# A minibinder against CutA

The starting design was a helical minibinder of 68 residues, and modelling could not settle how it sat on its target, the cation tolerance protein CutA from Vibrionaceae. All structures and changes in binding described here were computed, not measured.

Target sequence: MYKLEIFCQPDQKDKVLSTLHEAGVDKIGNYDHCWAIGSVTGSHRALLGSSPVFGSIGGVENYPLLKVEINVERQFVQGIVAQLKECLGWEEPLVNVLKLHNNEFDFS

Starting design: SEAIEEFYRKILRLARIAGIRLDGEEDGEEFKGFTPFARRLFERRGLPMEEFESVIRRLRRQLRRDSQ

Modelled complex:
């Protein structure tokens, strides 16, 4: 089992959620739309050689992002990331893949 | 059918975006791992499941061509 952390702009939320739903990875038993959505602040500073706008090196920029978290089985990870890249037009989609170790423990 | 052809074009595009390669005689781990995802998508579109293996064979053949 893996957790995906999918970072997107607020206006990309519906595309991300519909992609996950179309793939059916949001289903847990008899429930669907099973995900967590958080608001976060993204941050970066452009350095020399990071952009064609060479003279535009500025201070730290902060901007709103959404973080969508969903648990998926291993076999769906590659396909989901490919779908997200296709629908959002990312060359390098901002998706973290975290292995979950919950099954090594008994929480009953 | 036209729905199956559309699915094939979609799944081929996704496989290419995912960087799946078939360089040898056997299916690689990436292709084997991709097949359950493709099956899930095929099922959710309500497509006739007896056609799925034909679609996967076609995908495998094309990805091998892409690797040459």
């Amino acid at each position: 089992m893996y957790k995906l952390e999918i970072f997107c702009q607020p206006d990309q939320k519906d595309k991300v959620l519909s992609t996950l739903h179309e793939a059916g990875v949001d289903k847990i038993g008899n429930y669907d739309h099973c995900w967590a959505i958080g608001s976060v602040t993204g941050s970066h500073r452009a350095l020399l050689g990071s952009s064609p706008v060479f003279g535009s090196i500025g201070g730290v920029e902060n901007y709103p992002l959404l973080k969508v978290e969903i648990n998926v089985e291993r076999q769906f990870v590659q396909g989901i990331v490919a779908q997200l890249k296709e629908c959002l037009g990312w060359e390098e989609p901002l998706v973290n893949v975290l292995k979950l170790h919950n099954n090594e423990f008994d929480f009953s | 059918s036209e729905a199956i052809e559309e699915f094939y074009r979609k799944i081929l595009r996704l496989a290419r975006i995912a960087g799946i390669r078939l360089d040898g005689e056997e299916d690689g781990e990436e292709f084997k791992g991709f097949t359950p995802f493709a099956r899930r998508l095929f099922e959710r579109r309500g497509l006739p499941m007896e056609e799925f293996e034909s679609v996967i064979r076609r995908l495998r053949r094309q990805l091998r061509r892409d690797s040459q």

## Helices 1 and 2 and the binder's placement

Once the binder's glutamate 30 to aspartate substitution was introduced, predicted binding became neither tighter nor weaker. This shortened an acidic side chain in helix 2, but neither version could be placed reliably on the target. The starting design was retained.

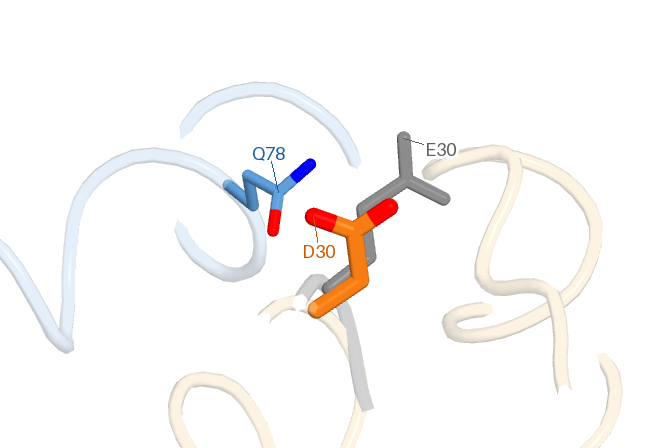
Glutamate 30 to aspartate, with the old side chain in gray, the new one in orange and the target's Gln78 in blue. The close-ups each come from a single predicted structure, whose polar contacts are dashed; only those that persist from model to model count as bonds in the text.

Isoleucine 17 to leucine, in helix 1, seemed to leave predicted affinity lower. The two side chains differ only in branching, and with the placement still uncertain, no contact explained the loss. Ile17 stayed.

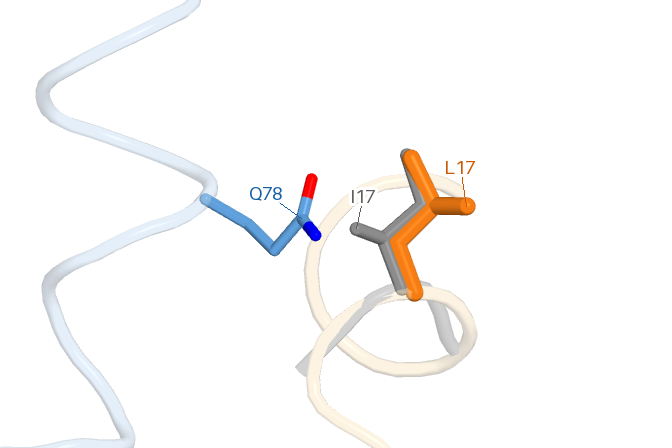
Isoleucine 17 to leucine near the target's Gln78, with the old binder laid onto the new pose.

The proline 36 to alanine variant was predicted to be far better able to bind the target. The binder now took up a definite position, with Ala36 resting against the target's Gln75. Proline lacks the backbone NH that a helix uses for hydrogen bonding, so alanine may have let helix 2 form a more regular binding surface. This became the best design so far.

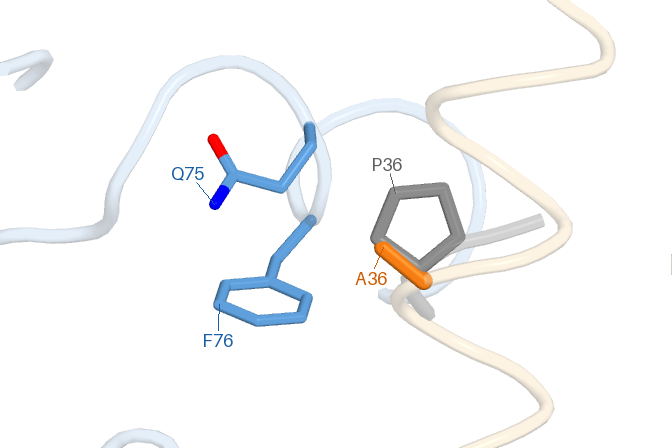
Proline 36 to alanine, with the target's Gln75 and Phe76.

Once arginine 13 was changed to isoleucine, the binder was expected to grip far more loosely than the best design so far. Arg13, in helix 1, had lain against the target's Glu86 and formed a salt bridge with it. Isoleucine cannot pair with a carboxylate, and the variant had no dependable placement, suggesting that the pairing helped anchor the helix. Arg13 was kept.

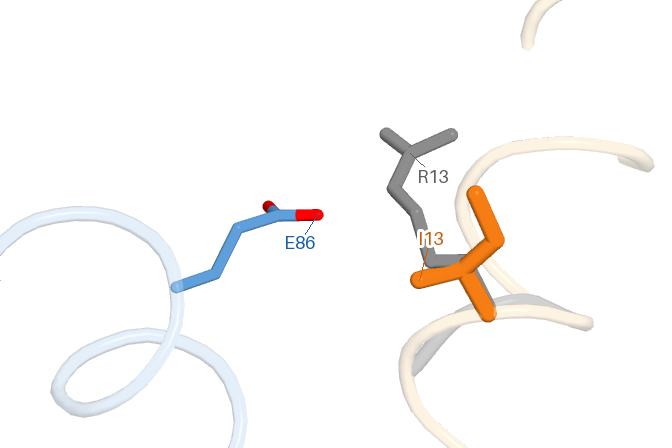
Arginine 13 to isoleucine beside the target's Glu86, with the variant laid onto the earlier design's pose.

Aspartate 66 to glutamate appeared inconsequential for modelled binding. Neither acid made lasting contact with the target from this position in helix 3, and the substitution was not adopted.

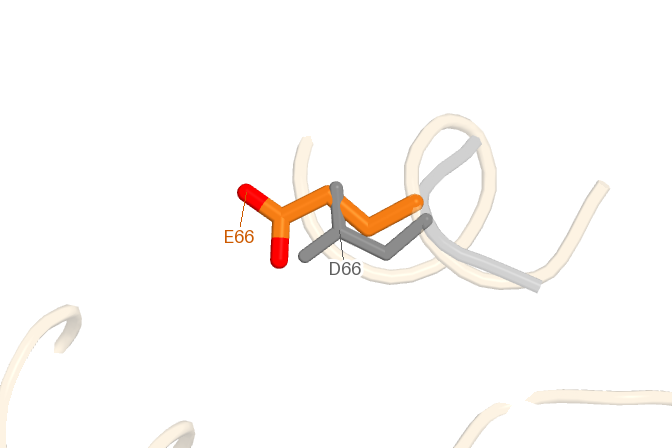
Aspartate 66 to glutamate, with no target residue close enough to draw.

## Around the target's Ala23, Gly24 and Gln78

The bottom line on arginine 40 to glutamine was improved predicted binding. In helix 2, Arg40 had leaned on the target's Ala23, Gly24 and Phe76 and hydrogen bonded to the Gly24 backbone. Gln40 kept the Phe76 contact and bonded to the Ala23 backbone instead. A shorter, neutral amide may have fitted this stretch of backbone more comfortably than a long, charged side chain. Gln40 was carried forward.

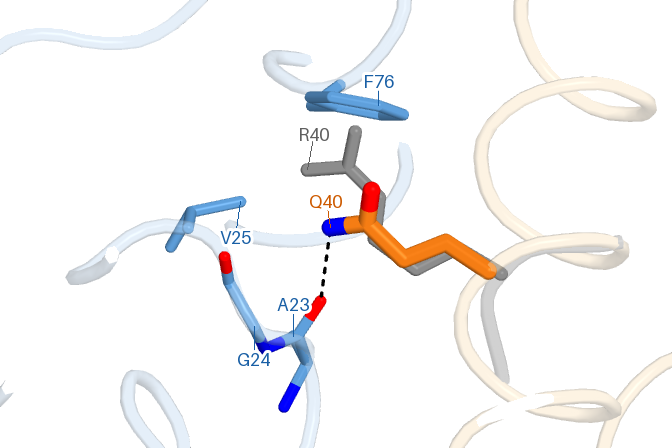
Arginine 40 to glutamine, with the target's Ala23, Gly24, Val25 and Phe76.

Once glutamine 40 to threonine was introduced, the design became a weaker binder in the model. Thr40 only grazed the target's Ala23, Gly24 and Phe76, and the backbone hydrogen bond was gone. Threonine is polar too, but it was probably too short to span the gap, so Gln40 remained.

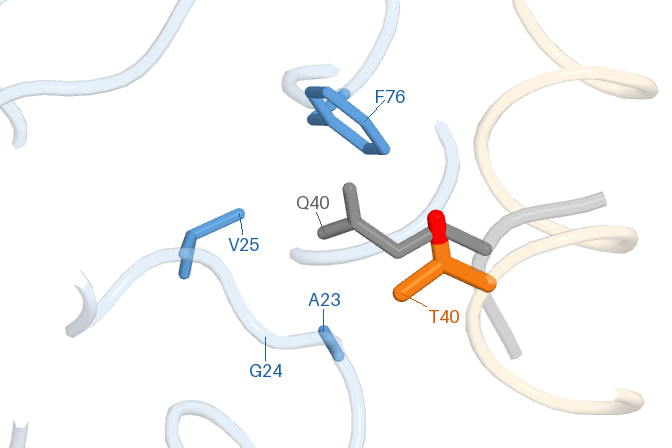
Glutamine 40 to threonine, with the target's Ala23, Gly24, Val25 and Phe76.

Glutamate 30 to aspartate, tried on the best design so far, seemed to leave computed affinity higher. Both acids touched the target's Gln78 and hydrogen bonded to it, so the contacts did not explain the gain, though the shorter side chain may have given up less freedom on binding. Asp30 was adopted. The same substitution had made no difference in the starting design, perhaps because it needed a settled interface to matter.

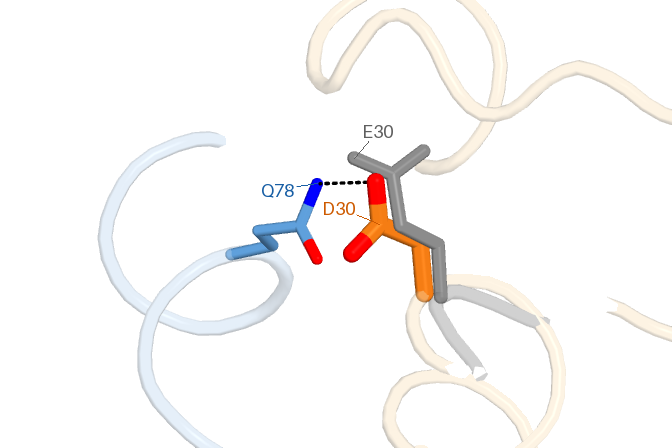
Glutamate 30 to aspartate, with the target's Gln78.

The aspartate 66 to glutamate variant of this updated design was predicted to be about as able to bind as its parent. Position 66 again had no persistent partner on the target, and Asp66 stayed.

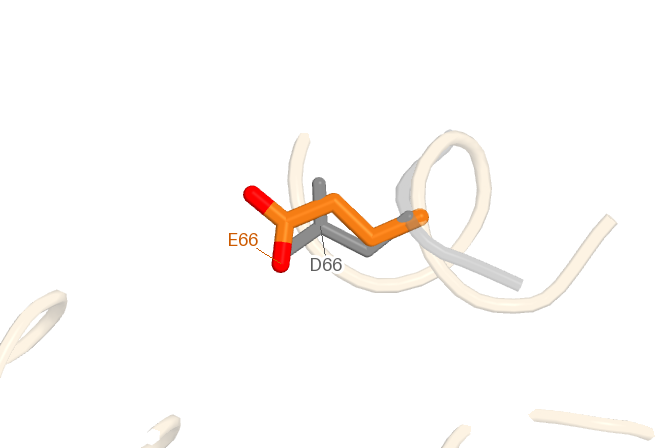
Aspartate 66 to glutamate, with no target residue near enough to show.

Once the reverse substitution of glutamine 40 to arginine was made, the binder was expected to grip more loosely than the best design so far. By now Gln40 was hydrogen bonding to the target backbone at both Ala23 and Gly24. Arginine bonded only to Gly24, while lying against that residue and Phe76. A new contact between the binder's Ile17 and the target's Glu86 evidently did not compensate, and Gln40 was retained.

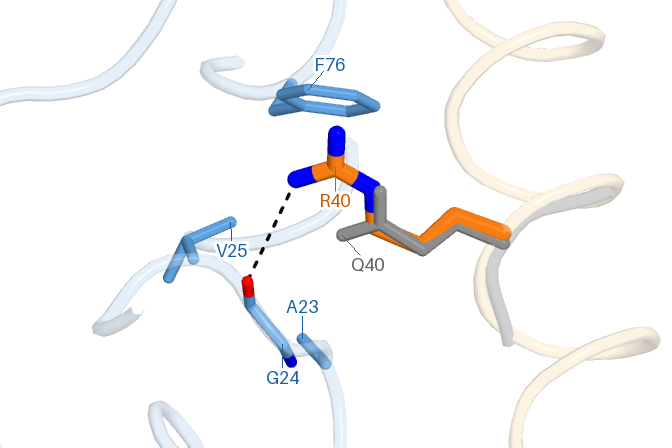
Glutamine 40 to arginine, with the target's Ala23, Gly24, Val25 and Phe76.

## From the target's Glu86 across to Phe76

Isoleucine 4 to alanine together with lysine 10 to glutamate appeared beneficial to predicted binding. Both sat in helix 1, where position 4 had no stable target contact before or after. Lys10 had formed a salt bridge with the target's Glu86, whereas Glu10 merely brushed the target's Gln83. Meanwhile, the binder's Phe37 gained a contact with Gln83. That packing may have outweighed the lost salt bridge, but neither substitution was tested alone, so neither could be credited. Both were carried forward.

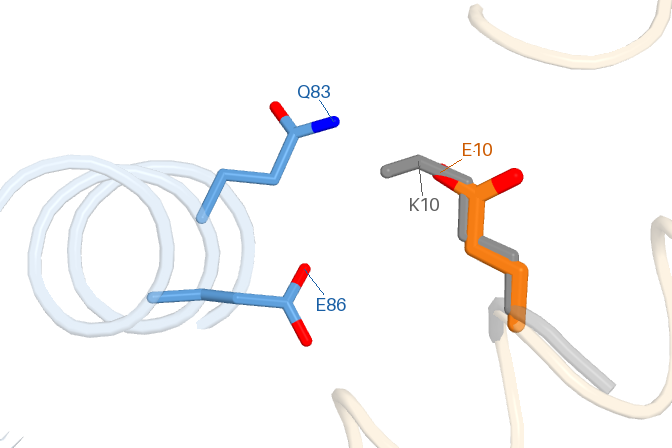
Lysine 10 to glutamate, with the target's Gln83 and Glu86.

For leucine 41 to methionine, the bottom line was poorer computed binding. Leu41, in helix 2, had sat against the target's Ala23. Met41 lay against the target's Gln83 instead, while the binder's Phe37 picked up a contact with Ala23. Branched leucine may have covered that small nonpolar patch better than this rearrangement did, and it was kept.

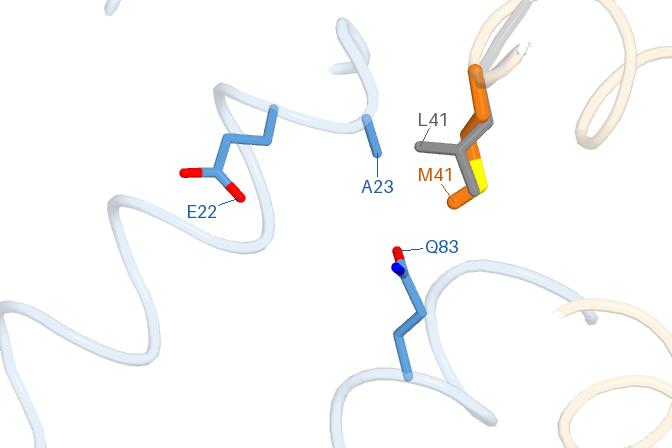
Leucine 41 to methionine, with the target's Glu22, Ala23 and Gln83.

Once glutamine 40 to tryptophan was introduced, predicted binding became far weaker. Trp40 still met the target's Phe76 and bonded to the Ala23 backbone, but lost the bond to Gly24. Elsewhere, the binder's Ile17 and Arg44 gained contacts with the target's Glu86 and Ala23, respectively. The lost bond seemed too little to explain so large a drop, and the bulky ring may also have shifted the binder. Gln40 stayed.

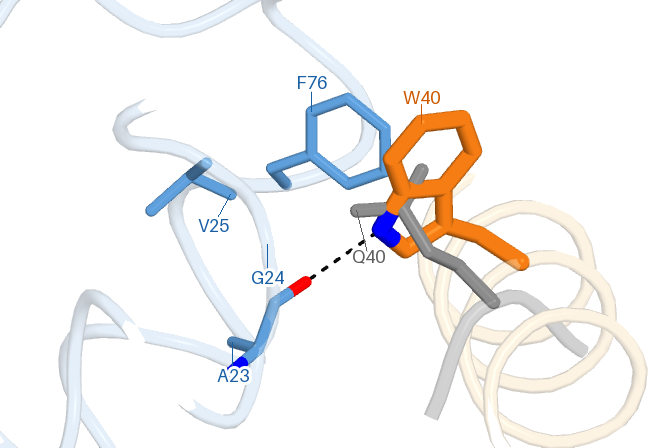
Glutamine 40 to tryptophan, with the target's Ala23, Gly24, Val25 and Phe76.

## Along the target's Gln75, Gln78 and Gly79

Alanine 36 to glutamate seemed to leave modelled affinity about where it was. Both residues rested on the target's Gln75, suggesting room for a longer, charged side chain but no reward for it. Ala36 was retained.

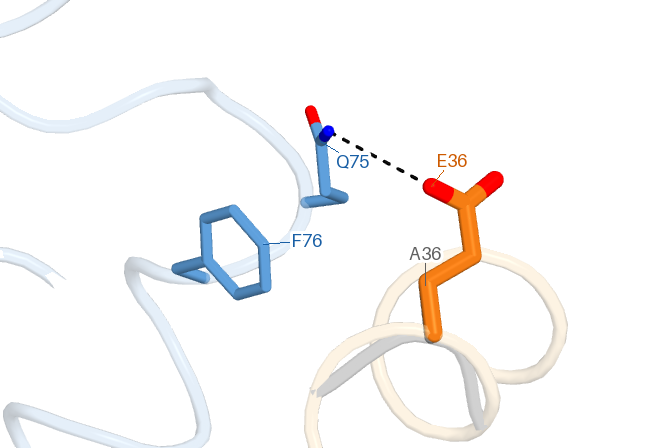
Alanine 36 to glutamate, with the target's Gln75 and Phe76.

The variant combining isoleucine 20 to methionine with phenylalanine 34 to leucine was predicted to be less able to bind. Ile20, in the loop after helix 1, had pressed on the target's Gln78, which Met20 hardly reached. Phe34, in helix 2, had covered the target's Gly79, whereas Leu34 only skimmed Gly79 and Gln75.

Gln78 also lost its contact with the binder's Ala18 and its hydrogen bond to Asp30, although the binder's Ile17 and Phe37 gained contacts with the target's Glu86 and Ala23, respectively. Glycine leaves a hollow on a helix surface that an aromatic ring may fill better than leucine, but the effects of the two substitutions could not be separated. Neither was kept.

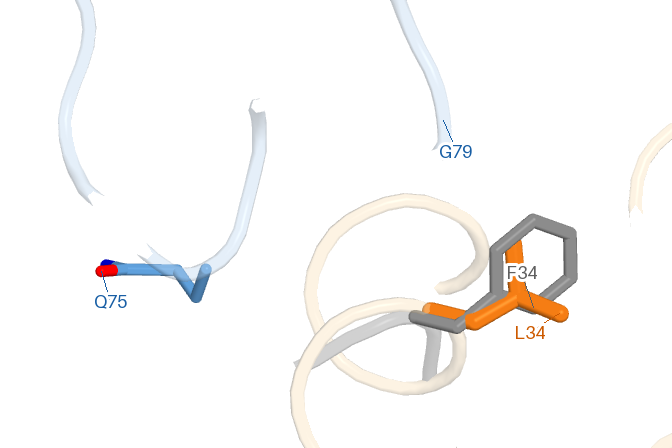
Phenylalanine 34 to leucine, with the target's Gln75 and Gly79.

Once alanine 18 was changed to asparagine, the binder was expected to hold the target far more loosely than the best design so far. Ala18, in helix 1, had been tucked against the target's Gln78, and with asparagine the binder could no longer be placed with confidence. The larger, polar side chain probably did not fit there, and it is also less favorable in a helix. Ala18 remained.

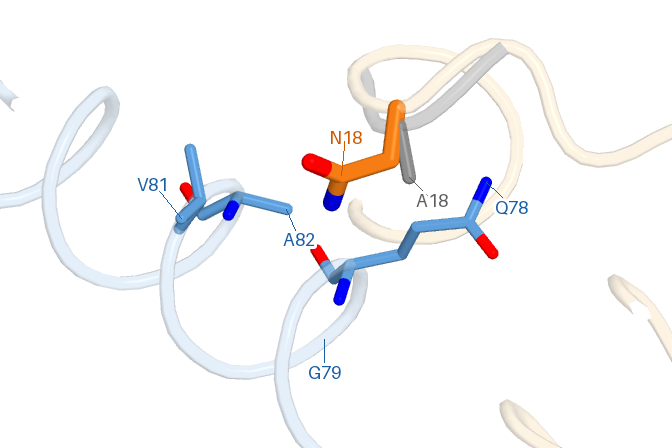
Alanine 18 to asparagine near the target's Gln78, Gly79, Val81 and Ala82, with the variant laid onto the earlier design's pose.

Isoleucine 20 to valine together with alanine 36 to glycine appeared detrimental to predicted binding. Packing on the target's Gln78 and Gln75 faded, with Val20 scarcely reaching Gln78 and Gly36 only brushing Gln75 and Phe76. The hydrogen bond from the binder's Asp30 to Gln78 also disappeared. Thinner packing or glycine's flexibility within a helix could have contributed, and neither substitution was adopted.

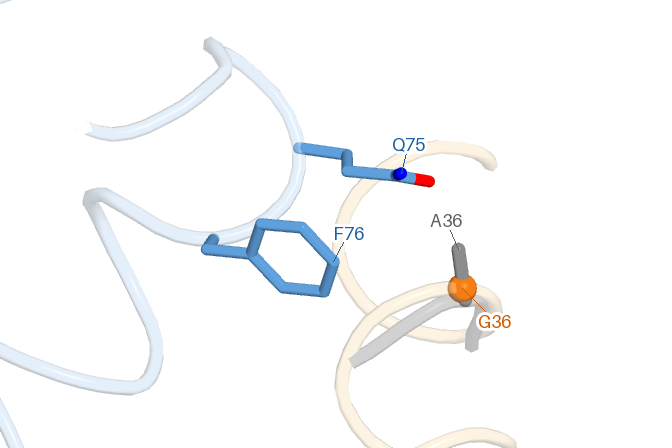
Alanine 36 to glycine, with the target's Gln75 and Phe76.

## The whole interface

The best design overall carried isoleucine 4 to alanine, lysine 10 to glutamate, glutamate 30 to aspartate, proline 36 to alanine and arginine 40 to glutamine. It had a confidently modelled interface and was predicted to bind far better than the starting design.

Final design: SEAAEEFYREILRLARIAGIRLDGEEDGEDFKGFTAFARQLFERRGLPMEEFESVIRRLRRQLRRDSQ

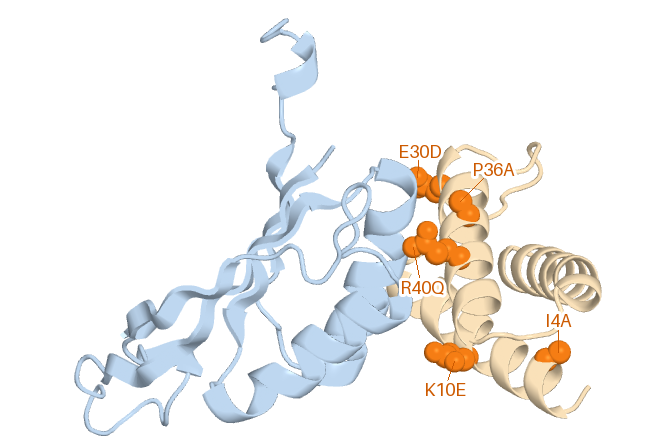
The final complex, with the target in pale blue, the binder in pale orange and the side chains that differ from the start as orange spheres.

On helix 1, the predictions favored arginine at 13 to pair with the target's Glu86, and a small alanine at 18 against Gln78. Between them, the binder's nonpolar Leu14 lay on Ala82 and Gln83, and its Ile17 on Ala82, Lys85 and Trp90. In the loop, the binder's Ile20 also met Gln78.

On helix 2, they favored a short acid at 30, which in the final design hydrogen bonded to the target's Gln78 and formed a salt bridge with Arg74. They also favored a helix-forming residue such as alanine or glutamate at 36, glutamine at 40 for the target backbone at Ala23 and Gly24, and leucine at 41 over Ala23. The binder's aromatic Phe34 and Phe37 covered the surface around the target's Gly79, and its Arg44 bonded to the target backbone at His21 and Glu22, though positions 14, 37 and 44 were never varied.

The predictions weighed most heavily against proline at 36, isoleucine at 13, asparagine at 18 and tryptophan at 40. They also disfavored threonine or arginine at 40, methionine at 41, leucine at 17 in the starting design, and the paired substitutions that loosened the contacts around the target's Gln78.